Minibinder variants against a bacterial DUF2383 domain-containing protein

Target sequence: MVAYNPRIIRNCAGDQAILSLVLAVSEQAKPFYQQAAALEDNNNIRRYFLELEQLHQQAAQCVATDYISVVTDKDINQICQWYRYSYAKLKQLNRTGMAELPQQLRHQLSAFKRLSRELTQRGNAKALANLTAGLQIIADQIFLLLLSNKR

Starting binder: MSLRERIIALRMRAIDRFWERYQRFMRRYGPYGSEDDEDDEEDFIDELEEYERFLRELDREVERLRRAA

Computed backbone of the complex, before any changes:
Amino acid sequence: MVAYNPRIIRNCAGDQAILSLVLAVSEQAKPFYQQAAALEDNNNIRRYFLELEQLHQQAAQCVATDYISVVTDKDINQICQWYRYSYAKLKQLNRTGMAELPQQLRHQLSAFKRLSRELTQRGNAKALANLTAGLQIIADQIFLLLLSNKR
Amino acid sequence: MSLRERIIALRMRAIDRFWERYQRFMRRYGPYGSEDDEDDEEDFIDELEEYERFLRELDREVERLRRAA
């Protein structure tokens, strides 16, 4: 018997808050990857940036909410700030933030995996897990290519 | 070609193959998975676990070979 957990009943509203955090990251990530792809000369890396943009677009579509969550999350705030800051730099043709991308992707993957475990409805947890799997697969490709370029 | 280089190439191929499987799954069902085909969803989850395990094994072997050199 699964132990009774009052948080499960209350976390229907909590699921919307967690999904709003995923939406917030996705909205910041989309323009960053779109701009990163536009500036990228390497065809394989450009393709992976376009796939990251598409994955985040898909994540945003998965979360159909009109509400802004009042719940904050330290990891999510830091991730959104990184995307916003790095996007602003890319618009100025400043690519210095790109060296931090592997660390940023690892941070985002960790946060999404944690949030996936906090979701109470199985459909929501499965959806975030599947989107996180896609993010992991693309990140694996990018990590390998960036390591190869560094020697 | 060194053994380390061959393992890295194997890793690249594994990632590419599973990305194609992932894209087919997501195109057909989306992130919420199959409501009508639980067997295919179970297969996908099993394949994802095998993929992750395989990559960890390859990464361990690459590290072992680097430390031995």

The site on this DUF2383 protein is mostly helical. The binder's first helix lies along target Ile137, Gln141 and Leu144, its loop meets target Cys62, Lys126 and Asn130, and its second helix covers target Ala133 and Asp140. All structures and binding changes here are computed, not observed. Each variant makes two edits to the incumbent, the best design so far.

The first variant changes tyrosine 22 to phenylalanine and phenylalanine 44 to isoleucine. Tyr22 hydrogen-bonds to the target's Asn130 backbone and rests on its Ala133, Gly134 and Ile137; Phe44 grazes target Asn130. The change is predicted to hurt binding badly. No reliable pose emerges; the missing hydroxyl and the missing ring are both possible causes.

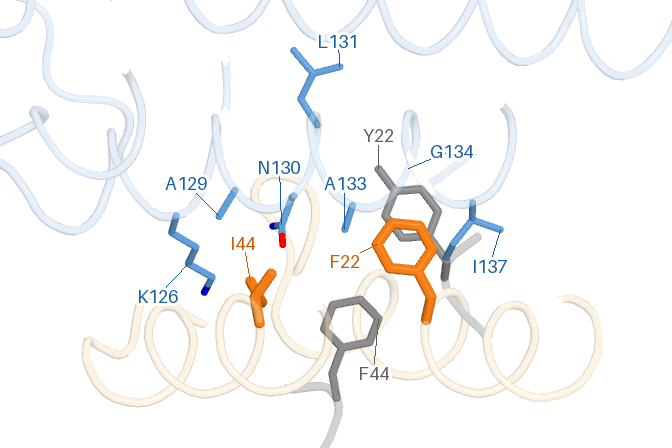
Tyrosine 22 to phenylalanine and phenylalanine 44 to isoleucine near target Asn130 and Ile137, with old side chains gray, new ones orange and target residues blue. Throughout, dashed lines are the polar contacts of just the one model drawn; the text goes by what most predictions agree on, which may be fewer bonds.

Next come tryptophan 19 to tyrosine and tyrosine 51 to lysine. Trp19 covers target Gly134, Ile137 and Ile138 and hydrogen-bonds to target Glu51; binder Tyr51 touches target Ile137 and hydrogen-bonds to target Asp140. The computed verdict is reduced binding. The pose is uncertain, but both edits plausibly uncover the nonpolar surface around Ile137.

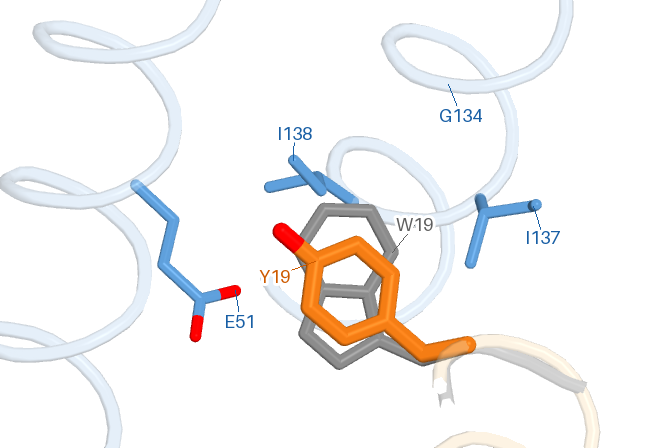
Tryptophan 19 to tyrosine, with target Glu51, Gly134, Ile137 and Ile138.

Glutamine 23 to alanine accompanies tyrosine 32 to isoleucine. Gln23 brushes target Glu51, while Tyr32 sits on target Cys62, Gly123 and Ala127, hydrogen-bonding to the Cys62 backbone. If we introduce both, we expect much looser binding. The binder cannot be placed confidently; perhaps a short, branched side chain cannot span the patch that the ring covers.

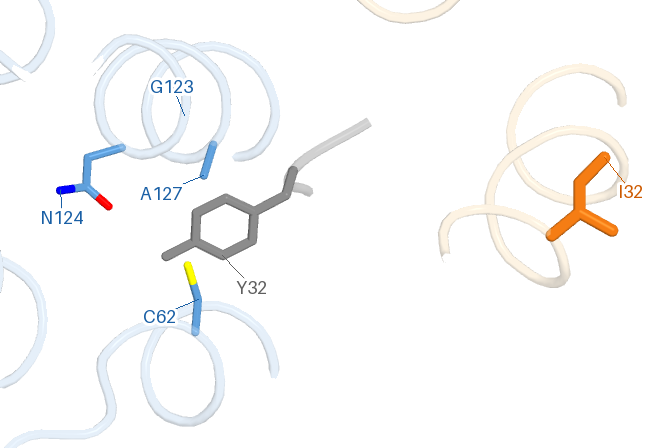
Tyrosine 32 to isoleucine, overlaid on the earlier pose, with target Cys62, Gly123 and Ala127.

Phenylalanine 25 to tyrosine comes with aspartate 43 to glycine. Phe25 skims target Asn130, and Asp43 has no lasting contact. Introducing the pair increases predicted affinity, and this variant becomes the incumbent. Tyr25 hydrogen-bonds to Asn130, Gly43 grazes target Lys126 and Asn130, and binder Glu41 stops packing against Lys126. Either the new hydroxyl or a more flexible loop could be responsible.

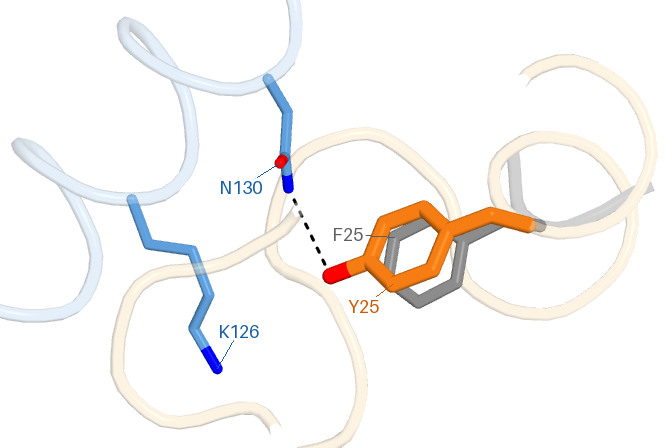
Phenylalanine 25 to tyrosine, with target Lys126 and Asn130.

Phenylalanine 18 to leucine and phenylalanine 44 to valine follow. Phe18 lightly touches target Ile137, and the Phe44 backbone hydrogen-bonds to target Asn130. In modelled binding, this is a large step backward from the incumbent. There is no dependable pose. Since neither ring makes much contact, they may instead support the binder's own shape.

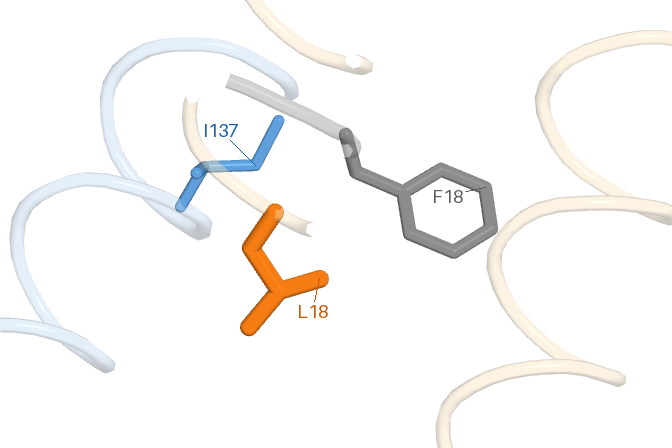
Phenylalanine 18 to leucine, overlaid on the earlier pose, with target Ile137.

In the loop, glycine 33 to alanine joins glutamate 41 to asparagine. Gly33 brushes target Lys126 and Asn130, and Glu41 brushes target Arg122 and Lys126. With these in place, predicted binding falls sharply. Both new residues make only faint contact, and binder Tyr25 loses its hydrogen bond, although binder Glu52 gains a salt bridge to target Lys113. The loop may need glycine's flexibility or the negative charge.

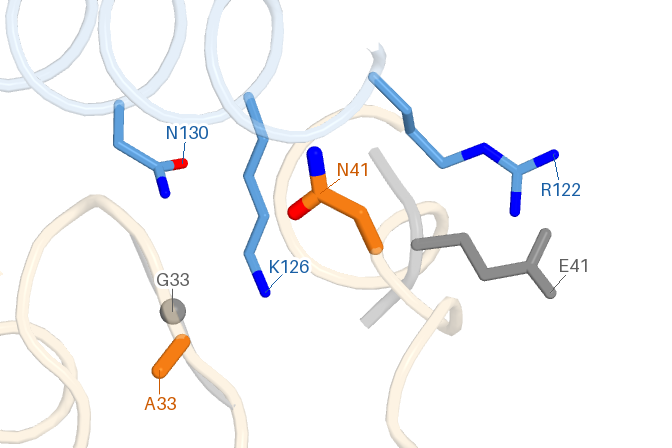
Glycine 33 to alanine and glutamate 41 to asparagine, with target Arg122, Lys126 and Asn130.

Arginine 11 to tyrosine is paired with aspartate 46 to asparagine. Arg11 lies against target Leu144; Asp46 has no steady partner. The change is predicted to help binding greatly, and both edits carry forward. Tyr11 only grazes Leu144 and Asn46 stays free, while binder Val62 reaches target Leu147 and binder Tyr25 loses its hydrogen bond. These contacts do not explain so large a gain.

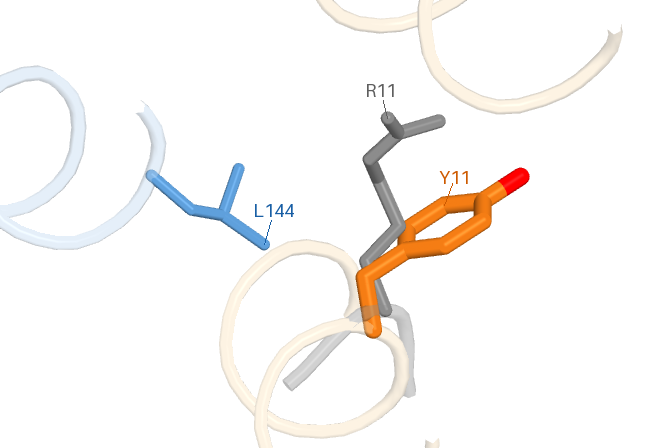
Arginine 11 to tyrosine, with target Leu144.

Arginine 4 to glutamate comes with phenylalanine 18 to leucine. Arg4 hydrogen-bonds to the backbone of target Leu147, and Phe18 skims target Ile137. The computed verdict is greatly reduced binding. Leu18 packs against Ile137, but Glu4 makes no stable contact and binder Val62 leaves Leu147. Glutamate cannot donate arginine's hydrogen bond, which may account for part of the loss.

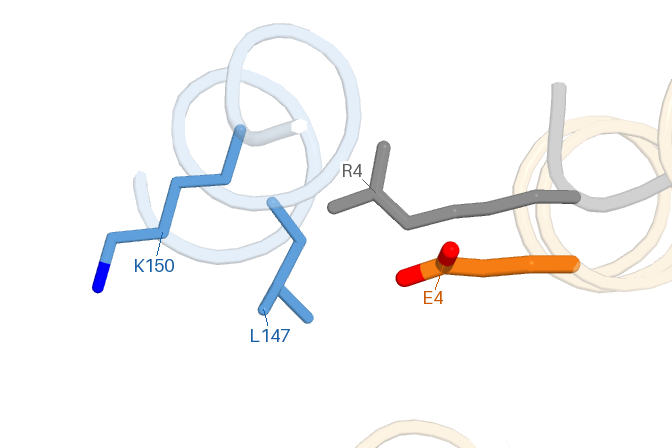
Arginine 4 to glutamate, with target Leu147 and Lys150.

Next are isoleucine 8 to asparagine and phenylalanine 18 to methionine. Binder Ile8 sits against target Leu144, Leu147 and Ser148; Phe18 grazes target Ile137. If we introduce both, we expect far looser binding. The pose shifts: Asn8 keeps only Ser148, and Met18 meets target Asp140, Gln141 and Leu144. A polar amide probably suits the leucine patch poorly, though every variant replacing Phe18 fares badly.

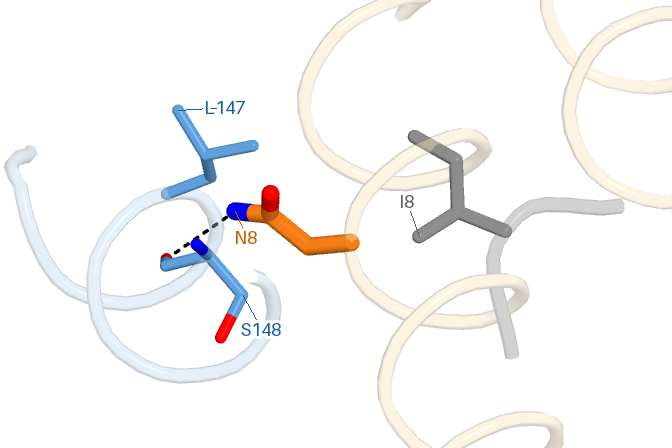
Isoleucine 8 to asparagine, the old binder overlaid on the new pose, with target Leu147 and Ser148.

Aspartate 16 to phenylalanine joins glutamate 41 to glutamine. Asp16 hydrogen-bonds to target Gln141, and Glu41 forms a salt bridge with target Lys126. Introducing them greatly decreases predicted affinity. Each replacement merely brushes the old partner, suggesting that neither bulk nor a neutral amide makes up for the lost polar pairings.

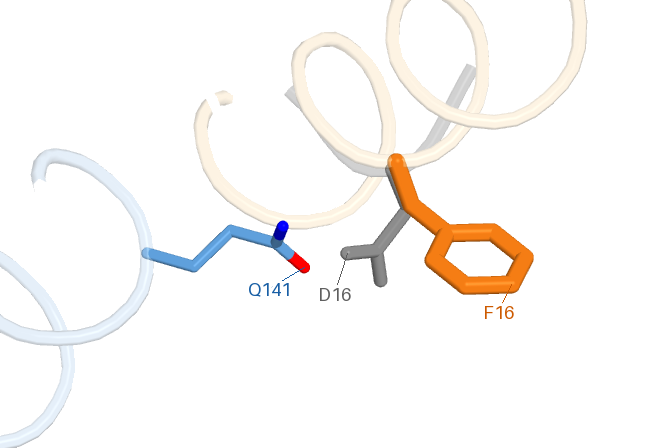
Aspartate 16 to phenylalanine, with target Gln141.

Arginine 27 to glutamate accompanies phenylalanine 44 to asparagine. Arg27 has no lasting contact, and Phe44 skims target Asn130. In modelled binding, the variant lands far behind the incumbent. No trustworthy pose results, as with the earlier Phe44 replacements. That hints at a structural role for this ring, although no variant isolates it.

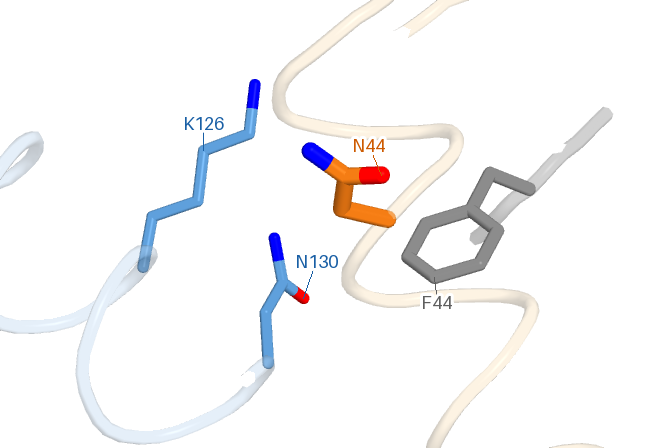
Phenylalanine 44 to asparagine, overlaid on the earlier pose, with target Lys126 and Asn130.

Tyrosine 22 to histidine comes with tyrosine 32 to tryptophan. Tyr22 bonds to the target's Asn130 backbone and covers its Ala133, Gly134 and Ile137; Tyr32 rests on target Cys62, Gly123 and Ala127 and bonds to target Asn124. With both in place, predicted binding rises, giving a new incumbent. In a shifted pose, both hydrogen bonds disappear, as does binder Glu41's salt bridge. His22 keeps Gly134 and Ile137, Trp32 adds target Arg7, and binder Met26 and Ser34 engage target Asn130 and Lys126 respectively. The broader ring and new seating may outweigh the lost bonds.

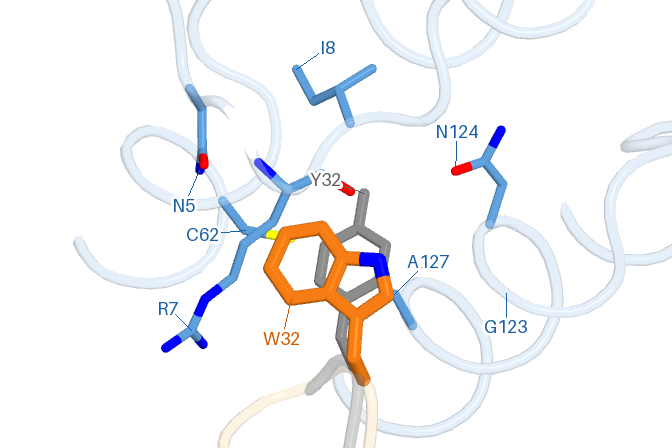
Tyrosine 32 to tryptophan, with target Arg7, Cys62, Gly123 and Ala127.

Proline 31 to threonine is paired with glutamate 52 to asparagine. Pro31 nestles among target Gln58, Cys62, Ala127 and Leu131, its backbone bonded to target Asn130; Glu52 grazes target Lys113. The change is predicted to hurt binding. The pose moves, neither new residue holds a contact, and binder Trp32 leaves target Arg7. Proline's rigid ring probably helps seat the loop.

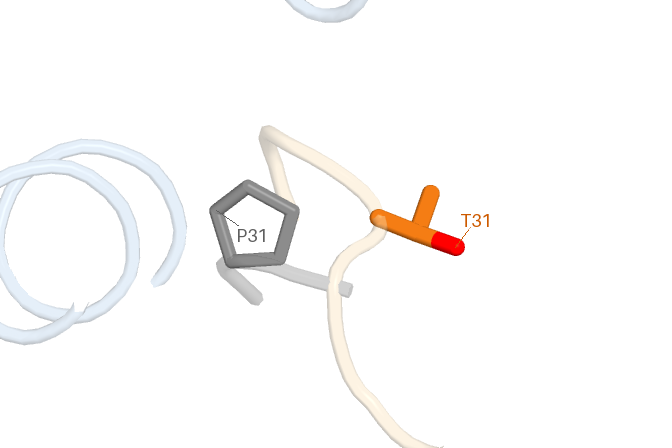
Proline 31 to threonine, the old binder overlaid on the new pose, with no target residue near enough to draw.

Glutamate 35 to serine and leucine 48 to serine follow. Glu35 has no steady partner, whereas Leu48 contacts target Lys113, Ala129, Thr132 and Ala133. The computed verdict is reduced binding. Ser35 stays free and Ser48 retains only Ala129, so serine is likely too small and polar to fill leucine's place.

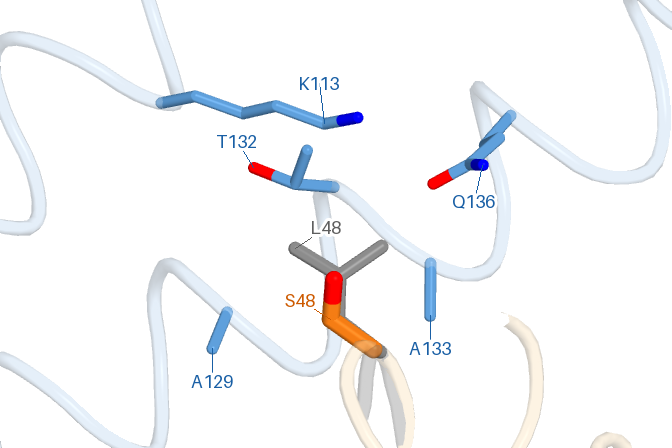
Leucine 48 to serine, with target Lys113, Ala129, Thr132 and Ala133.

Proline 31 to leucine joins tyrosine 51 to lysine. Pro31 sits by target Cys62 and Leu131; Tyr51 lies across target Gln136, Ile137 and Asp140, bonding to the last. If we introduce both, we expect much looser binding. No pose is convincing, perhaps because the loop and second helix each lose an anchor.

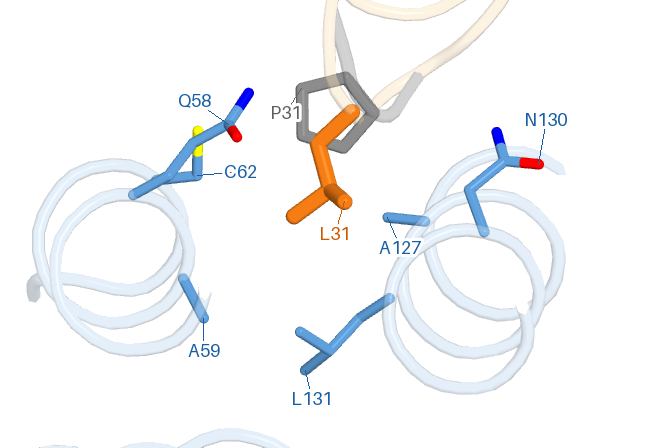
Proline 31 to leucine, with target Gln58, Cys62, Ala127 and Leu131.

Tryptophan 19 to asparagine accompanies histidine 22 to asparagine. Both rings cover target Gly134 and Ile137, and Trp19 also reaches target Glu51 and Ile138. Introducing the pair sharply decreases predicted affinity. The binder's placement is unresolved; small amides presumably cannot cover this surface as rings do.

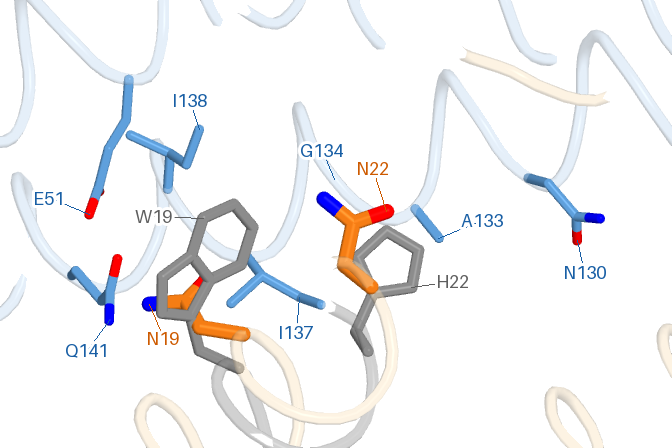
Tryptophan 19 and histidine 22 to asparagine, overlaid on the earlier pose, with target Glu51, Gly134, Ile137 and Ile138.

Arginine 4 to proline comes with glutamate 47 to phenylalanine. Arg4 bonds to the backbone of target Leu147; Glu47 touches target Asn130 and bonds to it through its own backbone. In modelled binding, this is a step backward. Phe47 preserves those contacts, but Pro4 has none, and binder Ser34 and Asp37 release target Lys126, despite added contacts along the first helix. Losing arginine's hydrogen bond may again contribute.

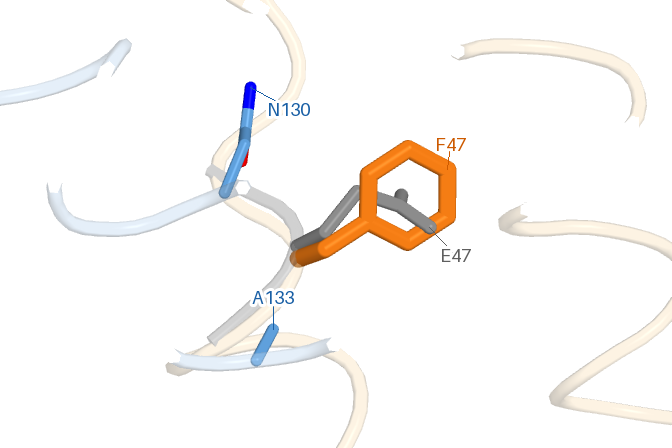
Glutamate 47 to phenylalanine, with target Asn130 and Ala133.

The best design overall carries Tyr11, His22, Tyr25, Trp32, Gly43 and Asn46. It has a confidently modelled interface and is predicted to bind far better than the start.

Final binder: MSLRERIIALYMRAIDRFWERHQRYMRRYGPWGSEDDEDDEEGFINELEEYERFLRELDREVERLRRAA

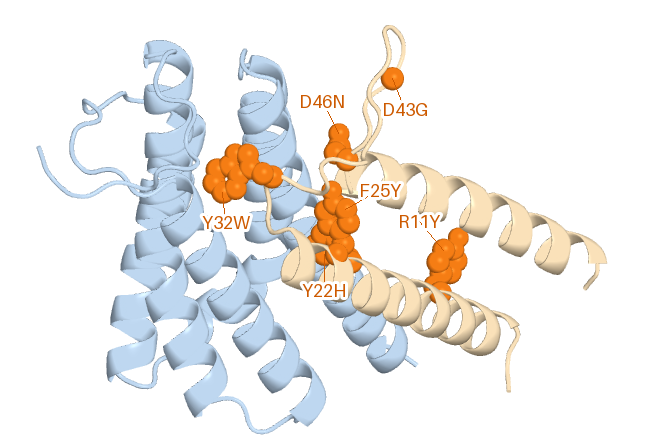
The whole final complex, target pale blue and binder pale orange, with side chains that differ from the start as orange spheres.

Because the edits come in pairs, preferences at single positions are inferences. The predictions favor rings around target Ile137, supplied by binder Phe18, Trp19, His22 and Tyr51, with nonpolar Leu48 over target Ala129 and Ala133. Near target Leu144 and Leu147, they favor hydrophobic packing from binder Ile8, Tyr11 and Met12 and a hydrogen-bond donor at Arg4, while binder Asp16 provides an acceptor for target Gln141. In the binder's loop, they favor rigid Pro31, a large aromatic at 32, glycines at 33 and 43, Phe44, and acidic side chains near target Lys126. They disfavor small polar or charged replacements at the packing positions, neutralizing binder Glu41, and replacing Phe18 or Phe44 merely because their target contacts look slight.